# Editing a minibinder against an archaeal cytoplasmic protein

The target is a cytoplasmic protein from Archaea, or possibly one domain of it.

Target sequence: MFEKIAEKFKKKSNFPDDADGNVLRGLVDRGVDLSRPCVVEFFITIPNESKGKELLKILEENNFKDCRLYHNVPDEHYDFEDSWDIIYTKKFVITYDEIVNIQNKLDELSKPFDSHIDGWGTFGPKQD

Starting binder: VTDEDFEAFRKARHSRPTLAEFLKKYPGVEVEEVVAPFASPDSPEPIVYKKVQVDGKTRFVRA

The predicted pose of the binder on its target:
């Protein structure tokens, strides 16, 4: 009985010790209910607008709905070189395997365009 | 998350000022209690962002 309870708490926090698992563990540790759908953003770094527009078409053809191309220009508060992102937004019940699967697919599709997956985040479940 | 918040977050991802550095440069800023954890392929630890108000604008900075 004690071991079942300990295993339950251990499994609740038992994500792999990598970038994705550590964010998920952190969300659970802060009380976020991952059994509810969350709006997740996946970020792809792109070298320029032309490559971004090409990759957008490829992503749409591969059923990645809600991808958007952004141009990030520095301002008085942020010091960086001009950058381009494609951001894929999906609302779903987050699992470690799905997070990894989505990133792998996005990265695979991005490589021919000198582009790569550059992380993901979420502000938690549902916009409230 | 508003469109303005999202734009600020995108820019924050490409910038390096920490909250301590940001407060030194902008001593009048208000810090809001918002934590936005982010998974980056460059680090096994989450990158955590705090939300601040500076010059009437919403900005994110790495905590």
């Amino acid at each position: 009985m004690f071991e079942k309870i300990a295993e339950k708490f251990k499994k609740k926090s038992n994500f792999p010790d990598d970038a994705d698992g550590n964010v998920l563990r952190g969300l659970v540790d802060r009380g976020v209910d991952l059994s509810r759908p969350c709006v997740v953003e996946f970020f792809i770094t792109i070298p320029n607008e032309s490559k971004g527009k090409e990759l957008l078409k490829i992503l749409e053809e591969n059923n990645f709905k809600d991808c958007r191309l952004y141009h990030n220009v520095p301002d008085e508060h942020y010091d960086f070189e001009d950058s381009w992102d494609i951001i894929y937004t999906k609302k779903f019940v987050i699992t470690y395997d799905e997070i990894v699967n989505i990133q792998n697919k996005l990265d695979e599709l991005s490589k021919p365009f000198d582009s790569h997956i550059d992380g993901w985040g979420t502000f938690g479940p549902k916009q409230d | 998350v508003t469109d303005e918040d999202f734009e600020a977050f995108r820019k924050a991802r490409h910038s390096r000022p920490t909250l301590a550095e940001f407060l030194k440069k902008y001593p009048g800023v208000e810090v809001e209690e918002v934590v936005a954890p982010f998974a980056s392929p460059d680090s096994p630890e989450p990158i955590v962002y705090k939300k601040v108000q500076v010059d009437g604008k919403t900005r994110f900075v790495r905590a």

Every structure and binding outcome here comes from prediction, and none from measurement.

## Design 1: R10I+K11R+F60M

In the binder's first helix, Arg10 lies against target Tyr70 and Ile87, and Lys11 pairs with target Asp75. Binder Phe60, in the third strand, touches target Phe123. Were the binder to take on these edits, the predicted result would be a large loss of binding. The model finds no reliable binding position, so no edit can be singled out. The starting binder remains the current lead.

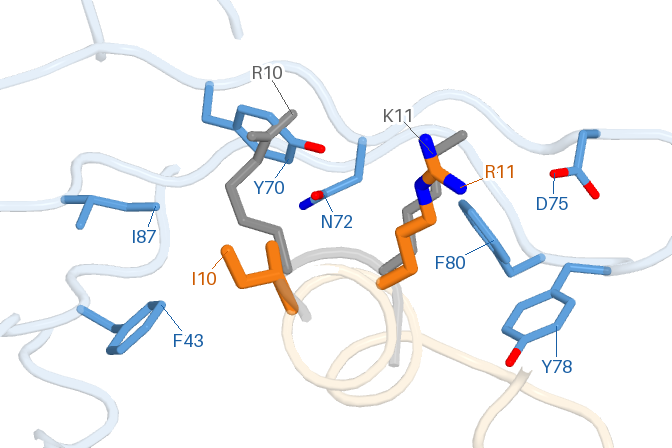
R10I and K11R near target Tyr70, Asp75 and Ile87, with old side chains gray, new ones orange and target residues blue. Each close-up shows one of several predicted models, with close polar atoms joined by dashes; only those that persist from model to model count as bonds in the text.

## Design 2: F6R+V34L+P37L

The binder's helical Phe6 touches target Glu41, Tyr70 and Ile87, its loop residue Val34 has no stable partner, and Pro37, in its first strand, meets target Arg30. Together, the edits are predicted to improve binding, and all are kept.

Arg6 now touches target Val39, and Leu34 reaches target Phe123. Leu37 nestles against target Val23, Gly26, Leu27 and Arg30 and forms a backbone hydrogen bond with target Thr122. Leucine supplies the backbone NH that proline lacks, which may help, though the credit is shared.

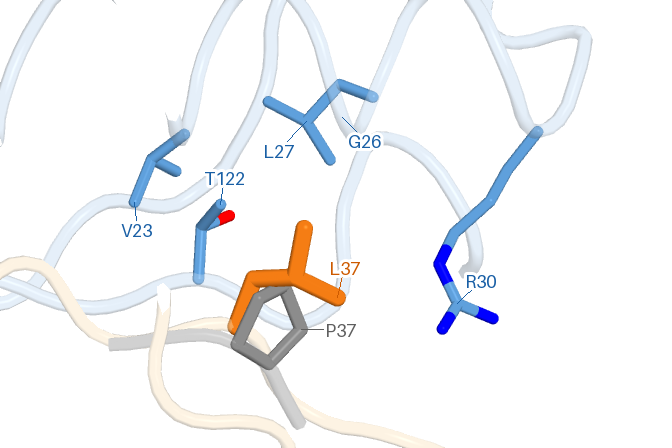
P37L beside target Val23, Gly26, Leu27, Arg30 and Thr122.

## Design 3: S40L

Binder Ser40, in a loop, only grazes target Ala19. Versus the current lead, the S40L variant is probably a much weaker binder, and it is dropped. Leucine merely brushes target Ala19 and Asp118, and the contacts do not explain so large a loss.

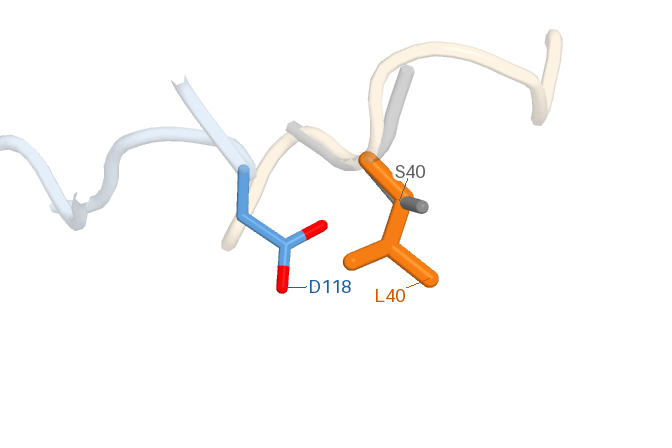
S40L near target Asp118.

## Design 4: K11N+R16M+S43A

Binder Lys11 rests on target Tyr78, while the binder's loop residues Arg16 and Ser43 skim target Asp79 and Ala19, respectively. The edited interface is likely worse than the current lead's, so the edits are discarded. All three positions keep their partners. Removing two positive charges near an acidic target loop may be the cost.

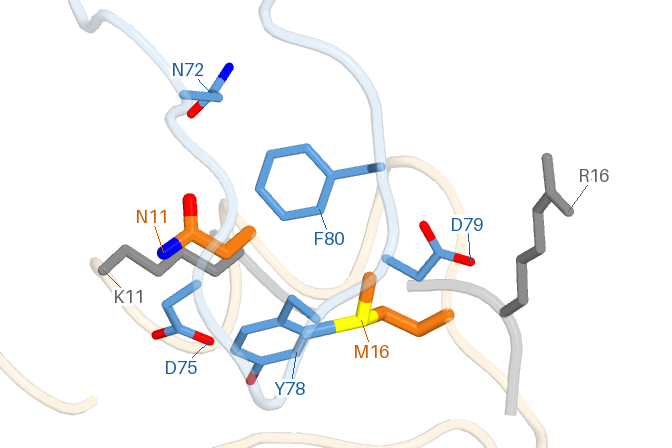
K11N and R16M near target Asp75, Tyr78 and Asp79.

## Design 5: V1W+R59Y

The binder's terminal Val1 touches target Phe123 and Lys126. Its third-strand Arg59 lies on target Tyr78 and hydrogen-bonds to the backbone of target His77. These edits likely make the binder far looser, and neither is kept. Trp1 loses target Lys126, while Tyr59 still engages target His77 and Tyr78. Bulk at the terminus or the lost positive charge could be responsible.

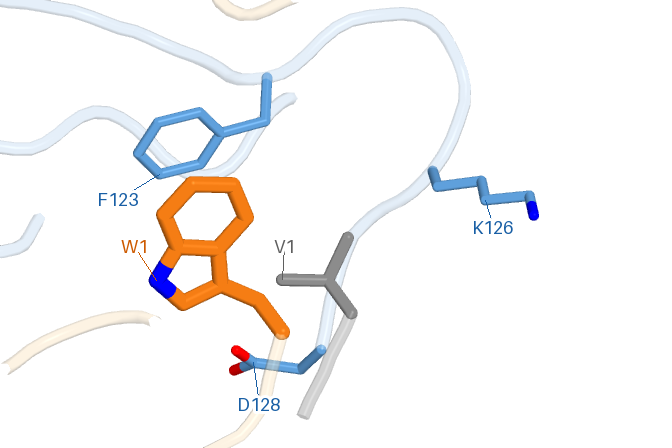
V1W near target Phe123, Lys126 and Asp128.

## Design 6: F38G+F60Y

Binder Phe38, in the first strand, covers target Phe43, Gly119 and Trp120, and binder Phe60 touches target Phe123. With both edits, predicted binding would fall sharply, so the current lead stands. Tyr60 keeps its partner, but Gly38 hardly reaches the target. Glycine probably leaves a gap and loosens the strand, although it is not tested alone.

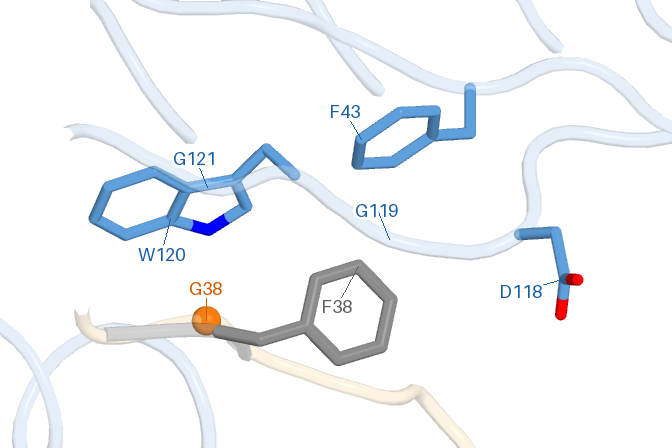
F38G beside target Phe43, Gly119 and Trp120.

## Design 7: F38R

The same binder Phe38 sits on target Phe43, Gly119 and Trp120. When introduced alone, F38R improves predicted binding and is carried forward. Arg38 still lies against target Phe43 and adds a salt bridge to target Asp118. Arginine seems to suit this mixed surface, offering a long stem to the ring and a charged tip to the acid.

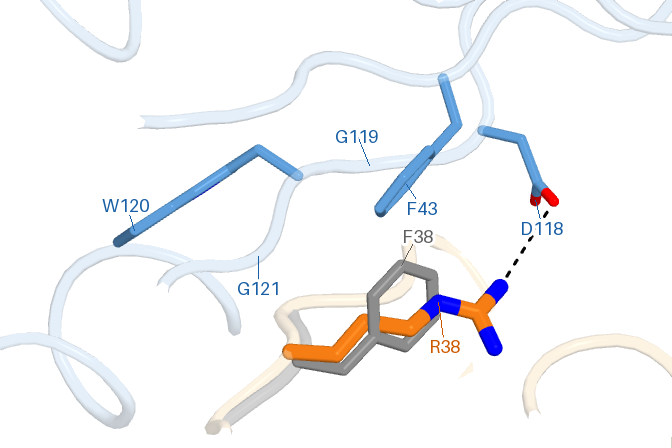
F38R beside target Phe43 and Asp118.

## Design 8: R13H

Binder Arg13, in the first helix, touches target Phe43 and forms a salt bridge with target Asp85. Versus the current lead, R13H probably gives the weaker binder, and arginine stays. Histidine keeps the ring contact but loses the salt bridge, presumably because it is shorter and mostly uncharged.

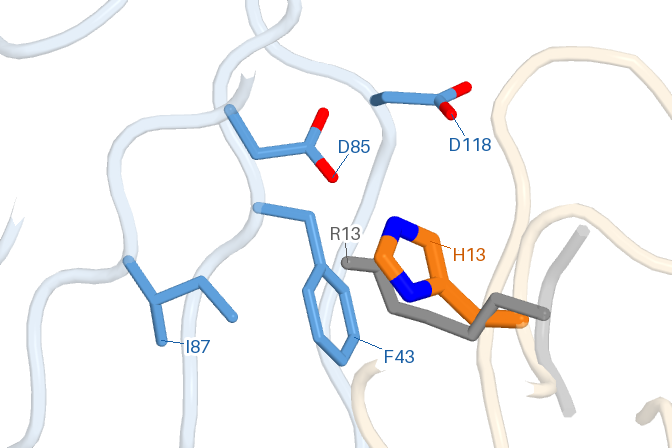
R13H near target Phe43, Asp85 and Asp118.

## Design 9: R10I+Y26F

Binder Arg10 pairs with target Glu41 and lies on target Tyr70 and Ile87, while the binder's loop residue Tyr26 has no lasting contact. The edited interface is likely about as good as the current lead's, and the edits are not adopted. Ile10 retains the nonpolar contacts without the salt bridge, and Phe26 meets target His77. Gains and losses may cancel.

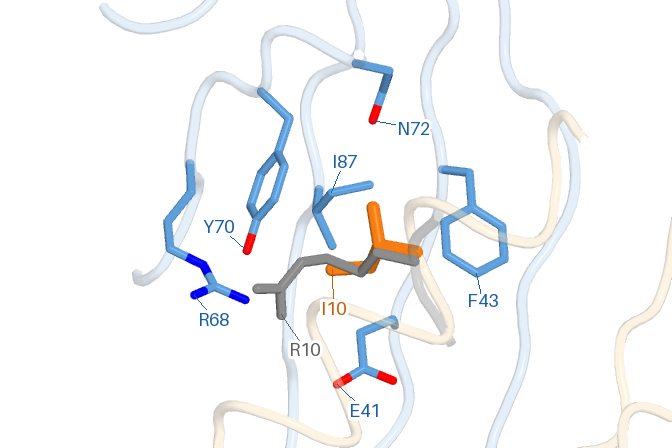
R10I near target Glu41, Tyr70 and Ile87.

## Design 10: R6G+A39L

Binder Arg6 touches target Val39. Binder Ala39, in the first strand, fits against target Ala19, Val23 and Trp120, with a backbone hydrogen bond to the last. The edits likely make the binder much looser, and both are rejected. No dependable complex emerges. Leucine may overfill a tight site, or glycine may destabilize the helix.

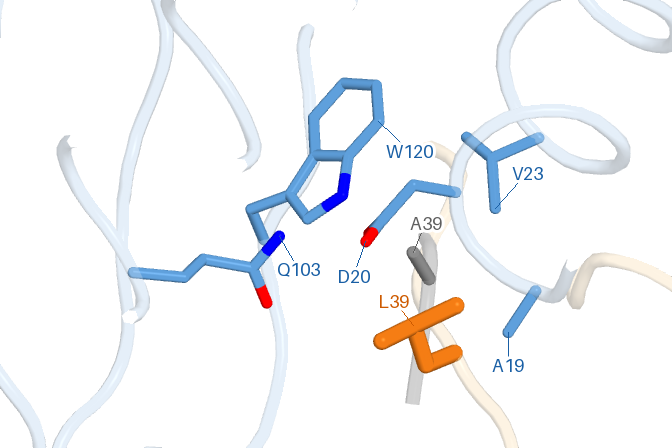
A39L among target Ala19, Val23 and Trp120.

## Design 11: H14K+Y26F

Binder His14, in the first helix, hydrogen-bonds to target Asn72 and Asp85 and touches target Phe80. Binder Tyr26 still lacks a regular partner. Making both edits would bring a predicted improvement in binding, and this design becomes the current lead.

Lys14 forms a salt bridge with target Asp85 while lying against target Asn72 and Phe80. Binder Phe26 and Phe22 both touch target His77. Since Y26F also appears in the neutral Design 9, the new charge pair is a plausible cause, though not an isolated one.

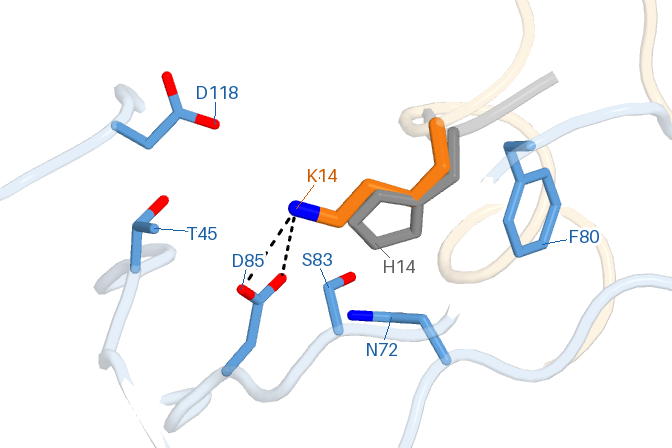
H14K near target Asn72, Phe80 and Asp85.

## Design 12: L34V+L37P

Binder Leu34 touches target Phe123 and Lys126, and binder Leu37 contacts the target's helix and the backbone of its Thr122. Restoring the starting residues is predicted to impair binding severely, so the leucines stay. Val34 loses its partners, and Pro37 keeps only target Val23 and Leu27, forfeiting the backbone bond. This supports the two leucines as a pair without separating their contributions.

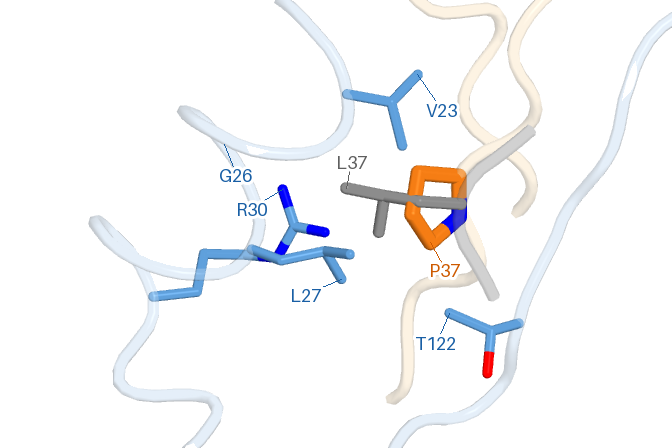
L37P beside target Val23, Leu27, Arg30 and Thr122.

## Design 13: F9E+K11I

The binder's helical Phe9 rests on target Phe43, Gly121 and Phe123. Binder Lys11 engages target Asp75, Tyr78, Phe80 and the backbone of Val73. Versus the current lead, this variant is probably far weaker, and it is set aside. Glu9 keeps only target Phe123 and brings a negative charge near target Glu41, while Ile11 loses both polar links. Either change could hurt.

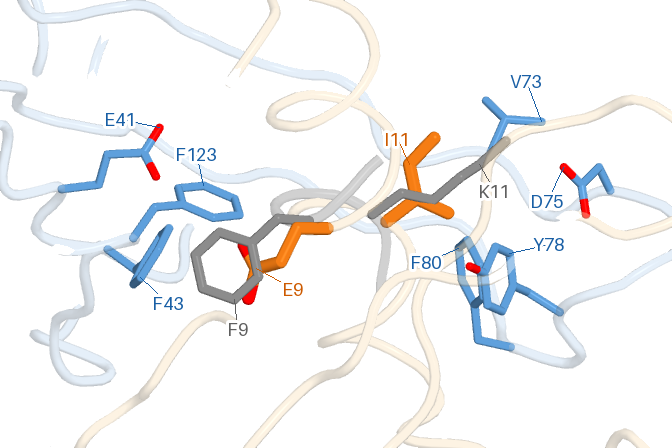
F9E and K11I near target Glu41, Phe43, Asp75 and Phe123.

## Design 14: A12S+K57R

The binder's helical Ala12 lightly touches target Tyr78, and its third-strand Lys57 pairs with target Glu76. The edited interface is likely much worse, so the current lead is unchanged. Ser12 makes the same faint contact. Arg57 shifts to target Asp75 and His77, and binder Lys11 loses its bridge to that aspartate. Competition for the acid is possible, as is serine's weaker preference for helices.

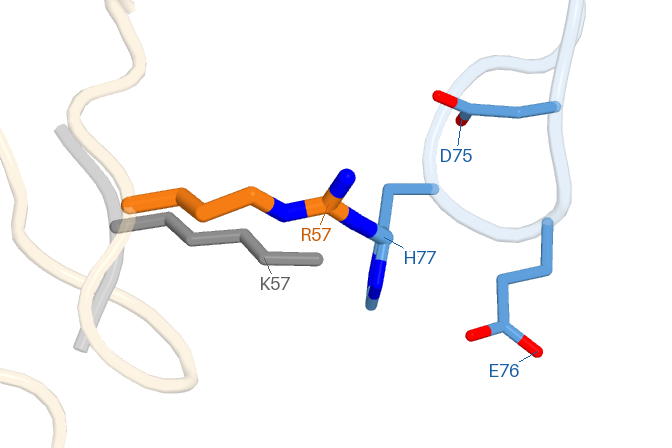
K57R near target Asp75, Glu76 and His77.

## Design 15: E7D+R38I

The binder's helical Glu7 touches and hydrogen-bonds to target Tyr70, and binder Arg38 engages target Phe43 and Asp118. These edits likely loosen binding greatly, and neither survives. Asp7 keeps the hydrogen bond, but Ile38 loses both partners, and binder Phe9 comes away from target Phe43. As with glycine, lack of reach at position 38 may matter, though E7D could contribute.

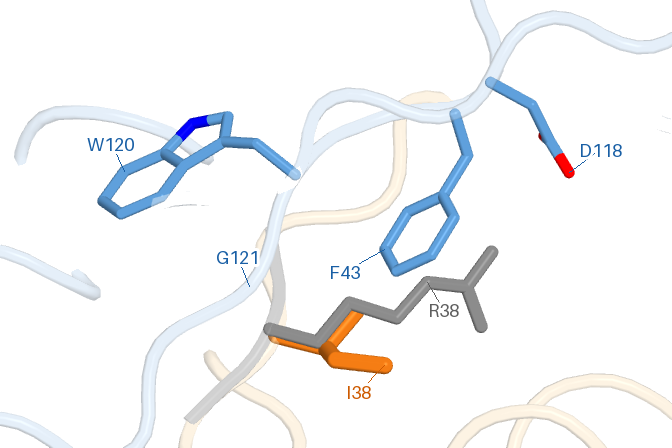
R38I near target Phe43, Asp118 and Trp120.

## Design 16: R10I+P17M

Binder Arg10 lies on target Tyr70 and Ile87 and pairs with target Glu41, but also sits near the like-charged target Arg68. The binder's loop residue Pro17 makes no consistent contact. Were the binder to take on both edits, predicted binding would improve, so both are kept.

Ile10 preserves the nonpolar contacts, binder Glu7 gains a salt bridge with target Arg68, and Met17 brushes target His77 and Tyr78. Relieved repulsion may help, but Designs 1 and 9 also contain R10I without a gain, so any benefit seems to depend on context.

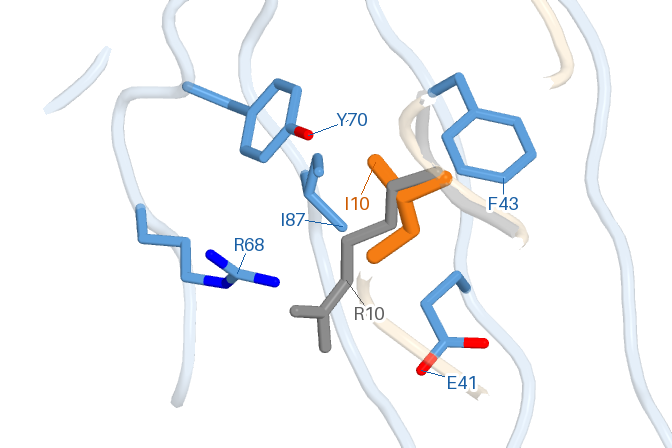
R10I near target Glu41, Arg68, Tyr70 and Ile87.

## The resulting binder

Design 16 is the best overall, carrying F6R+R10I+H14K+P17M+Y26F+V34L+P37L+F38R. Its interface is modelled with confidence, and its predicted binding is far better than the starting binder's.

Final sequence: VTDEDREAFIKARKSRMTLAEFLKKFPGVEVEELVALRASPDSPEPIVYKKVQVDGKTRFVRA

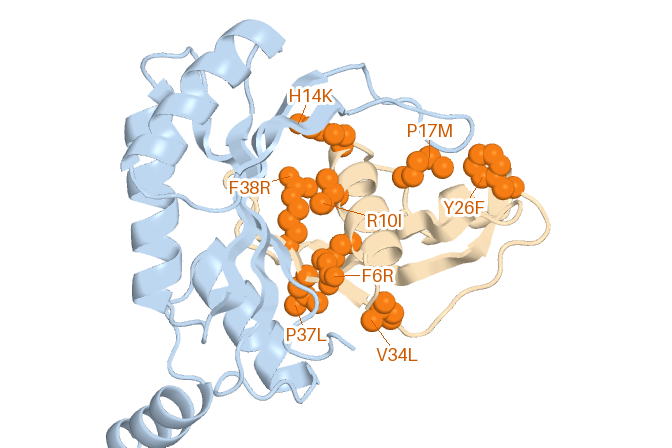
The final complex, with the target pale blue, the binder pale orange and side chains that differ from the start as orange spheres.

## What this target wants

The predictions favor a binder strand that hydrogen-bonds to the backbone of target Trp120 and Thr122. The preferred set has leucine at binder position 37 against the target's helix, small alanine at 39, and leucine at nearby 34 on target Phe123. At binder position 38, arginine reaches target Asp118 and outperforms phenylalanine.

Along the binder's first helix, the predictions favor an aromatic ring at 9 for target Phe43 and Phe123, and accept isoleucine at 10 for target Tyr70 and Ile87. Long, positive side chains suit the target's acids, with binder Lys11 facing Asp75 and binder Arg13 and Lys14 facing Asp85. Binder Phe22, Phe26, Lys57 and Arg59 hold the target loop from Asp75 to Tyr78.

Single edits argue against histidine at binder position 13 and leucine at 40. Combined edits suggest, less firmly, avoiding an acid at 9, proline at 37, glycine or isoleucine at 38, and bulk at 39.